# Shaping a nanobody interface against a DUF1036 protein

The target was a DUF1036 domain-containing protein from an Actinomycetes bacterium, possibly a single domain of it, with the sequence: MGLYFKNATVSPIWVIYGYESPGCEGGVDWAKKGWYQIMPASTVKVWSGWAGGDCWMYYAEDDFGHVWAGPYNTFVPWSNFDWCWNTASTSGKNIGMKIFCLDWDTMDHTKILTL

The starting binder was a nanobody (VHH) with the sequence: QVQLQESGGGLVAAGGSLRLSCAASGNVYNIALRGWYRQAPGKERELVASILGSGIAFYADSVKGRFTISRDNAKNTVYLAMASLKPEDTAVYYCAALVSESESNDDYDLDDNEYWGQGTQVTVSS

Predicted structure:
Amino acid sequence: MGLYFKNATVSPIWVIYGYESPGCEGGVDWAKKGWYQIMPASTVKVWSGWAGGDCWMYYAEDDFGHVWAGPYNTFVPWSNFDWCWNTASTSGKNIGMKIFCLDWDTMDHTKILTL
Amino acid sequence: QVQLQESGGGLVAAGGSLRLSCAASGNVYNIALRGWYRQAPGKERELVASILGSGIAFYADSVKGRFTISRDNAKNTVYLAMASLKPEDTAVYYCAALVSESESNDDYDLDDNEYWGQGTQVTVSS
């Protein structure tokens, strides 16, 4: 069981993800967590539970200017974090996450990052 | 397959209100996420609001407090209530639906998971 990210590129990738968090502070039912470094050809587990029946968000970047980004905007810090979606600070940047949703019967899922 | 039909666009004075509707038909069981996007002339398409099957809603910062997304499950319809409209809200508004993914990116076509309406023009006069 779980949610995984796989780096199918030749450079290290840094990933954050968003998950549904009903009643998270600030009146938003989403949370965000990162950073996970994924070396080339490697896979990292970010969530241990059943992956299906939920929607997930993610953002990723490498050192060569490639980003995996979408329209769900939030602030993220430079350091590791596990925050409610509306949490911000003075040390970080604004990014946009992609969203995807999984069928109820999906026990685990690997989001593969390619160029 | 999912078909989406928008309605409710038009011309409105600044400070006015409109309500957009998007009716879904076809295989609606697998829709996990419904949303509204907009595209102004010379700009990229941007997310305005989205809503999960659970009722969890998301709003772009530019529309928070002015727009409300809601759904009527009996009619398979989502709404975008737009208030305090500004000339900057002028755009073509698109309804979108996202169906659930398979287990692998390699096993699906993104166009097969996303469905779009034809768009409805909203024009806000100053």

Numbering runs sequentially along each chain rather than by an antibody scheme, and residues belong to the nanobody unless labelled as the target's. All structures were modelled, so every effect on binding should be read as a prediction rather than a measurement.

The site comprised target strands and neighbouring loops. In the starting model, CDR1 rested on target Ile99 and Cys101, and the framework on target Pro71 and Tyr72. CDR2 spanned target Glu20, Asp29, Cys55, Tyr72 and Trp85, while CDR3 followed target Phe100 through Asp103 and reached target Lys111. Each mutant was built on the running best, initially the starting design, and compared with it.

## CDR2 and the aromatic and acidic patches

The first mutant combined Ser50 to Tyr with Phe58 to Thr. Ser50 had hydrogen-bonded to target Tyr72, and Phe58 had lain against target Tyr72 and Trp85. The mutant was predicted to bind far more weakly and could not be placed reliably on the target. Crowding at position 50 or lost aromatic packing at 58 could each have been responsible.

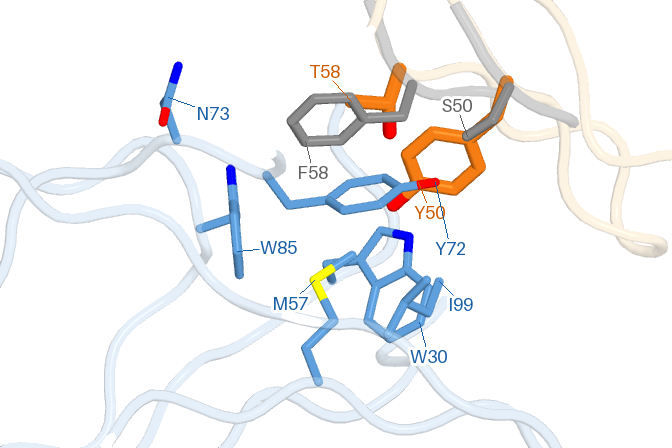
Ser50 to Tyr and Phe58 to Thr near target Tyr72 and Trp85, with old side chains in gray, new ones in orange and target residues in blue. These views use one predicted model apiece and draw its polar contacts as dashes; the description keeps to bonds found in a majority of the models.

Phe58 to Gln replaced the same ring, this time alongside Ser102 to Gln, at a CDR3 position without lasting contacts. These swaps were expected to reduce affinity greatly, and again no dependable pose emerged. The shared loss of phenylalanine suggested that the target's aromatic patch favored a hydrophobic ring, although neither mutant isolated it.

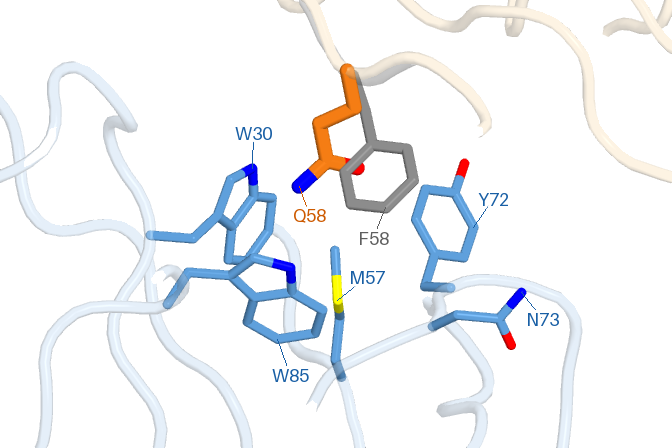
Phe58 to Gln beside target Trp30, Tyr72 and Trp85.

Next came Ala32 to Gly in CDR1 and Ile56 to Ser in CDR2, where the old side chains had touched target Cys101 and Asp29, respectively. Tighter binding was predicted, and this mutant became the running best. Gly32 only grazed target Cys55 and Cys101. Ser56 stayed against target Asp29 and hydrogen-bonded to target Glu20, as Ser54 now did too, while Leu52 gained contact with target Trp30. A hydroxyl probably suited this acidic surface better than a hydrocarbon, though the glycine may also have contributed.

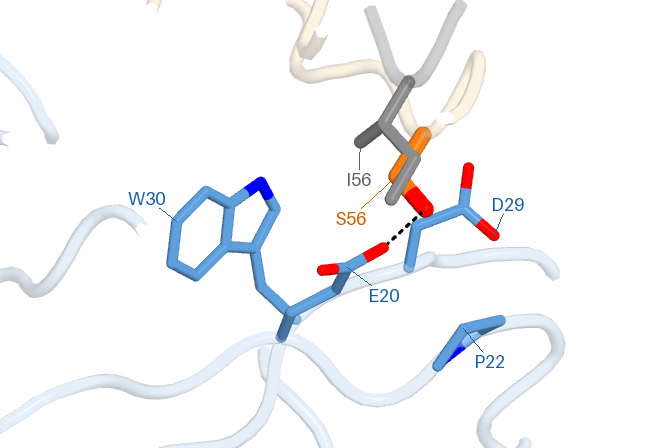
Ile56 to Ser among target Glu20, Pro22, Asp29 and Trp30.

## CDR3 and its neighbours along the target strands

Asn105 to Asp was paired with Tyr108 to Thr. Asn105 had brushed target His109, whereas Tyr108 had packed against target Ile112 and Thr114. The pair was expected to reduce affinity and was dropped. Asp105 kept the faint contact, but Thr108 held none, and several contacts elsewhere vanished, including a hydrogen bond from Lys64 to target Asn86. Threonine may have been too short to replace the ring, although the added charge could also have mattered.

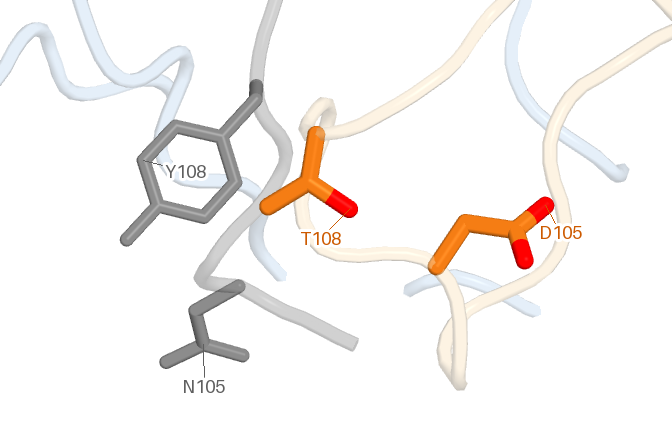
Asn105 to Asp and Tyr108 to Thr, with no target residue near enough to draw.

Leu52 to Thr and Glu101 to Leu altered CDR2 and CDR3 together. Leu52 had contacted target Glu20, Trp30 and Cys55. Glu101 had made backbone hydrogen bonds with target Cys101 and Asp103 and a salt bridge with target Lys111. This mutant was predicted to bind more tightly, and both swaps were carried forward. Thr52 retained the leucine's partners and added a hydrogen bond to target Glu20, while Leu101 had no stable contact. Another hydroxyl at the carboxylate plausibly outweighed the CDR3 losses, but the swaps were not tested separately.

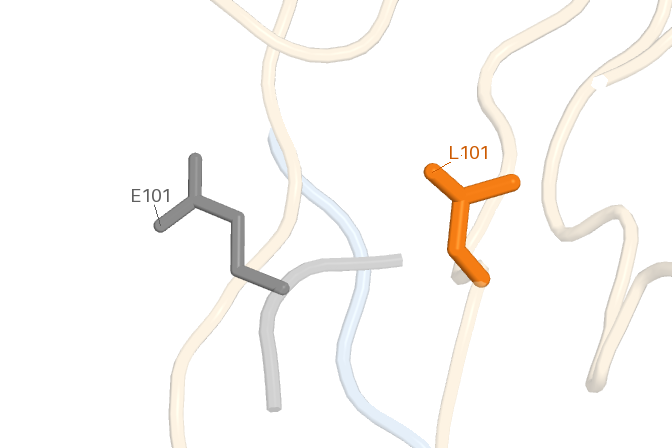
Glu101 to Leu, with no target residue within drawing range.

In the new running best, Ser100 touched target Asp103 and Leu110 had no steady partner. Swapping Ser100 to Ala and Leu110 to Gly left predicted affinity essentially unchanged, and neither was kept. Ala100 lay along target Cys101, Leu102 and Asp103, and Ser104 gained a backbone hydrogen bond to target His109. These additional contacts brought no evident benefit.

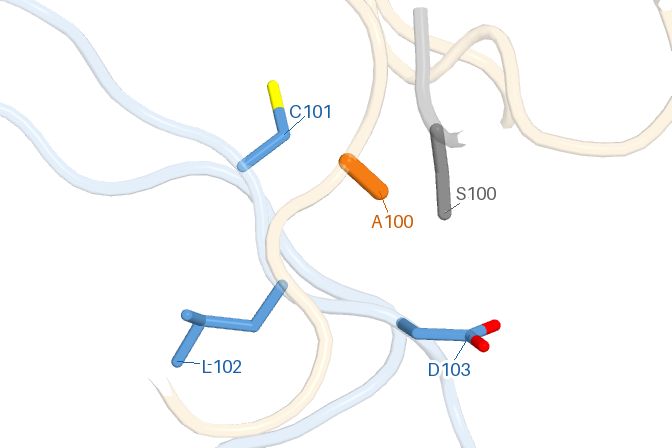
Ser100 to Ala beside target Cys101, Leu102 and Asp103.

Leu98 to Glu and Asp111 to Ser followed. Leu98 had rested on target Ile99, and Asp111 had skimmed target Lys98. A large reduction in affinity was expected, and the modelled complex was too uncertain to assign contacts. Placing a carboxylate against a hydrophobic strand residue seemed the likelier cause, since burying a charge without a partner is costly.

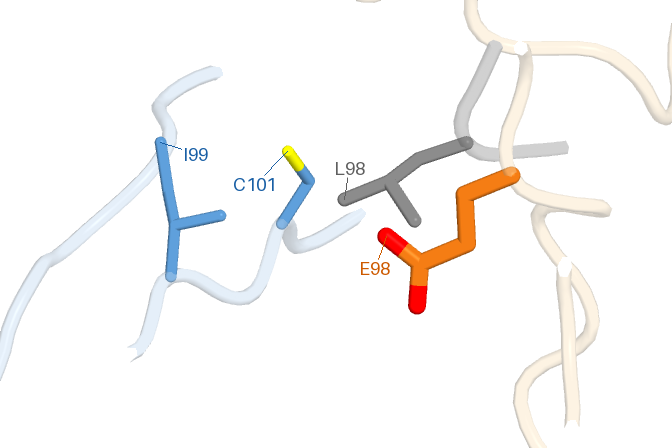
Leu98 to Glu near target Ile99 and Cys101.

The swaps Tyr108 to Leu and Asp109 to Trp affected residues that, by this stage, both lacked persistent contacts. The mutant was predicted to bind about as tightly as the running best, which stood. Leu108 just reached target His109, and Trp109 found no partner. Hydrophobic bulk presumably offered little without a surface to cover.

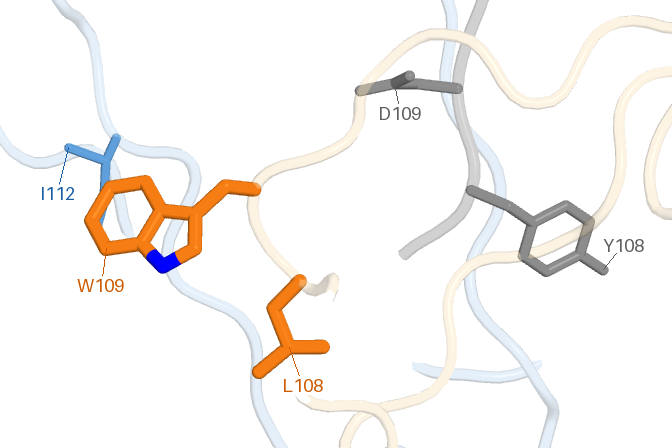
Tyr108 to Leu and Asp109 to Trp, shown with target Ile112.

Ser100 to Ala recurred with Tyr29 to Ser in CDR1. The old serine had met target Asp103, and the tyrosine had lightly touched target Trp104. No appreciable change in affinity was expected, and the swaps were not retained. Ala100 packed against target Cys101 and Leu102, while Ser29 made no regular contact. Neither the hydroxyl at 100 nor the ring at 29 appeared essential.

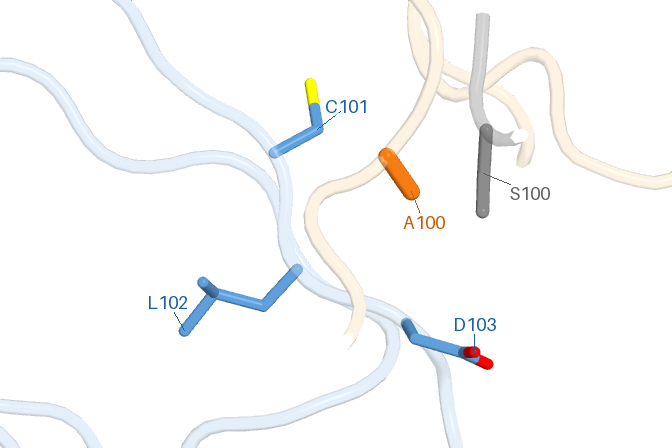
Ser100 to Ala alongside the target segment from Cys101 to Asp103.

## Charged surfaces facing the three loops

Thr52 to Ser and Ser54 to Asp changed two hydrogen-bond partners of target Glu20, of which Thr52 also packed against that residue and target Trp30 and Cys55. Much weaker binding was predicted, with no trustworthy pose. Aspartate probably introduced repulsion where serine had donated a hydrogen bond, and removing the threonine methyl may have loosened the packing.

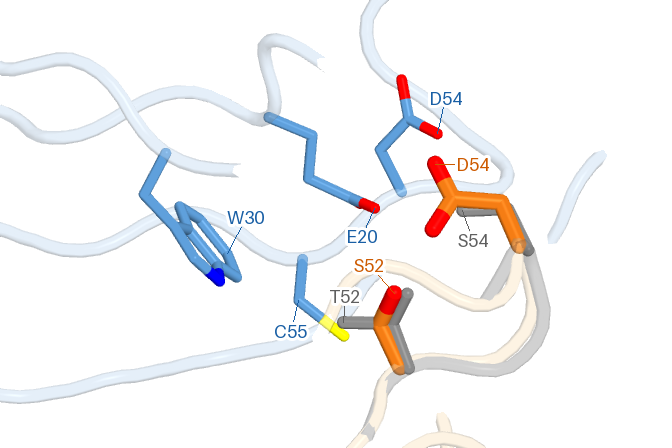
Thr52 to Ser and Ser54 to Asp among target Glu20, Trp30, Asp54 and Cys55.

Another mutant carried Asn30 to Tyr in CDR1 and Asp107 to Lys in CDR3. Asn30 had grazed target Asp103, while Asp107 had leaned on target His109 and formed a salt bridge with target Lys111. Together the swaps were expected to reduce affinity. The nanobody shifted, with Tyr30 settling against target Asp103 and Trp104, Lys107 disengaging and Ser50 losing its packing against target Tyr72. Charge reversal near the target lysine was one possible cause, and displacement by the new ring another.

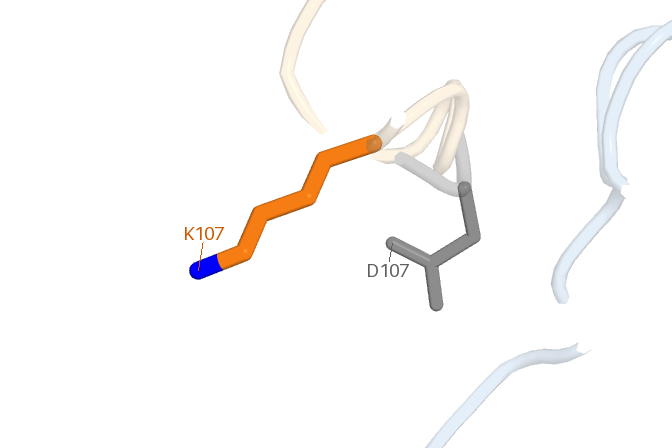
Asp107 to Lys, with no target residue close enough to appear.

Gly32 to Glu was then combined with Ser54 to Glu. Gly32 had made glancing contact with target Cys55 and Cys101, and Ser54 had hydrogen-bonded to target Glu20. The mutant was predicted to bind far more weakly, and its placement was unreliable. Repulsion from target Glu20 would fit both acidic swaps at position 54, although a long side chain at 32 may also have lacked room.

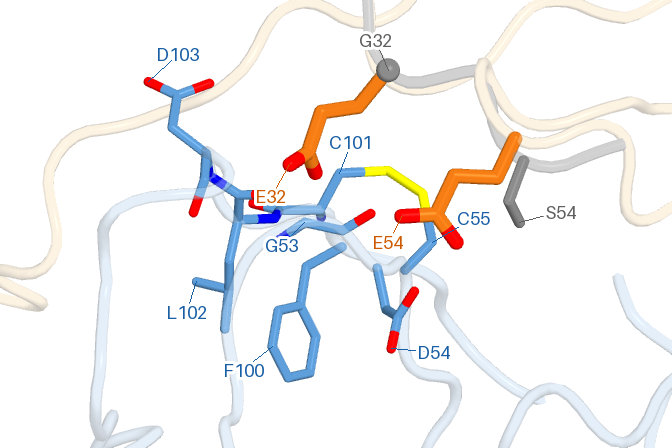
Gly32 to Glu and Ser54 to Glu near target Asp54, Cys55, Cys101 and Asp103.

## The central contacts and the CDR3 edge

Ser50 to Met and Asn105 to His replaced a residue that packed against and hydrogen-bonded to target Tyr72, and one that scarcely reached target His109. The prediction was for weaker binding. Met50 kept the packing without the hydrogen bond, while His105 hydrogen-bonded to target Asp108 and, through the backbone, to target Thr110. Further contacts appeared elsewhere, so the decline hinted that the small hydroxyl side chain at 50 mattered more than these gains.

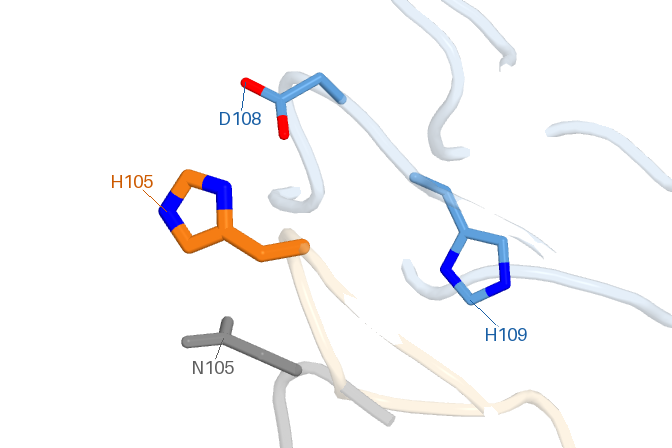
Asn105 to His beside target Asp108 and His109.

Leu33 to Tyr in CDR1 came with Asp107 to Asn. Leu33 had sat against target Ile99, and Asp107 had engaged target His109 and Lys111. This combination was expected to reduce affinity sharply. Tyr33 still met target Ile99, whereas Asn107 lost the salt bridge and only brushed target His109. Either the missing charge or a poor fit of the larger ring could have explained the result.

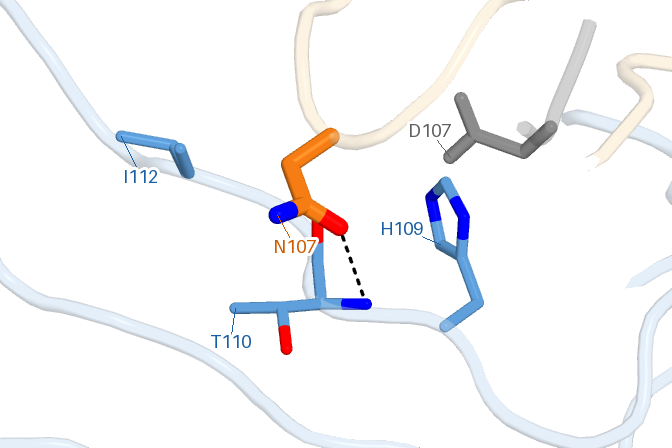
Asp107 to Asn near target His109, Thr110 and Ile112.

Asp107 to Asn, again replacing the partner of target His109 and Lys111, was also paired with Tyr108 to Phe, at a position without stable contacts. Predicted binding was about the same, and the running best was retained. Asn107 rested on target Ile112, and Phe108 remained unengaged. The salt bridge thus appeared dispensable, pointing to Tyr33 as the likelier problem in the preceding mutant, although its contacts did not show why.

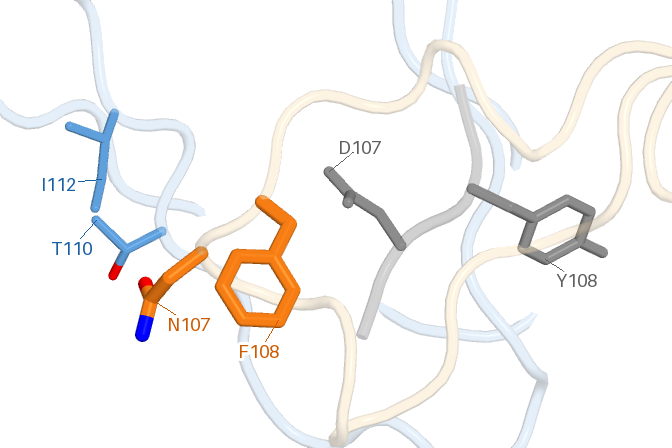
Asp107 to Asn and Tyr108 to Phe, shown with target Thr110 and Ile112.

Ser50 to Gly and Leu98 to Val trimmed the residues that had met target Tyr72 and Ile99, respectively. The mutant was predicted to bind much more weakly and yielded no credible pose. Glycine lacked the hydrogen-bonding hydroxyl, and valine may have fallen short of the isoleucine, but their effects could not be separated.

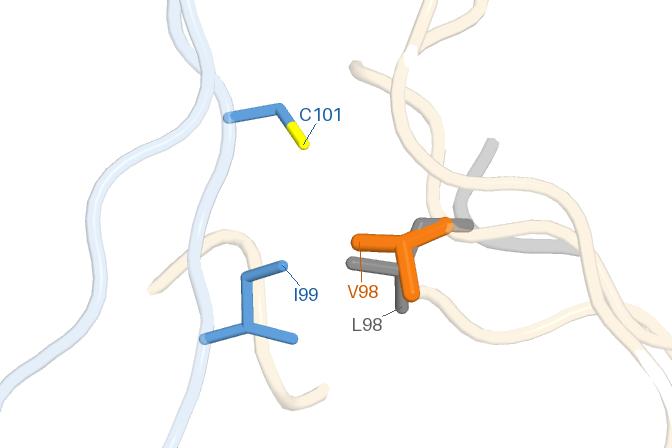
Leu98 to Val near target Ile99 and Cys101.

## The interface as a whole

The best design overall carried Ala32 to Gly, Leu52 to Thr, Ile56 to Ser and Glu101 to Leu. It was predicted to bind far more tightly than the starting nanobody, with a confidently modelled interface.

Its sequence was: QVQLQESGGGLVAAGGSLRLSCAASGNVYNIGLRGWYRQAPGKERELVASITGSGSAFYADSVKGRFTISRDNAKNTVYLAMASLKPEDTAVYYCAALVSLSESNDDYDLDDNEYWGQGTQVTVSS

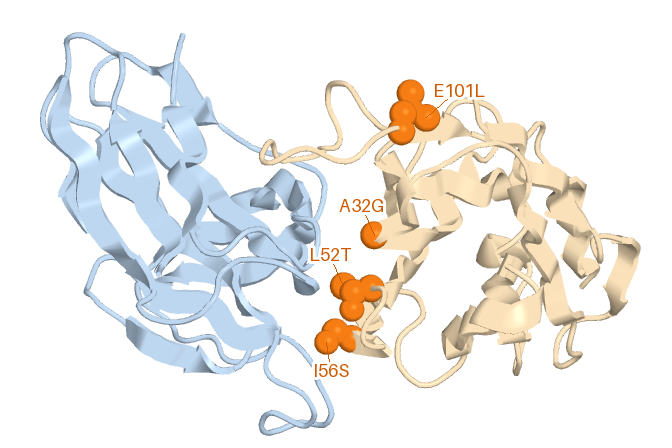
The final complex, with the target in pale blue, the nanobody in pale orange and side chains that differ from the start as orange spheres.

Because swaps always came in pairs, the preferences at individual positions remained inferences. The predictions favored small hydroxyl side chains at CDR2 positions 52, 54 and 56, all hydrogen-bonding to target Glu20, and serine at 50 against target Tyr72. They also favored phenylalanine at 58, among target Trp30, Tyr72 and Trp85, and leucines at 33 and 98 over target Ile99. Framework Leu47 and Lys64 supplied further contacts but were never varied. Much of CDR3 appeared more permissive, and extra contacts or salt bridges there did not reliably enhance predicted affinity.

The predictions argued against acidic residues at 32, 54 or 98, polar replacements at 58, tyrosine at 33, a shorter side chain at 98, and either enlarging or removing the side chain at 50. At 107 they tolerated a neutral amide, whereas a positive charge appeared best avoided.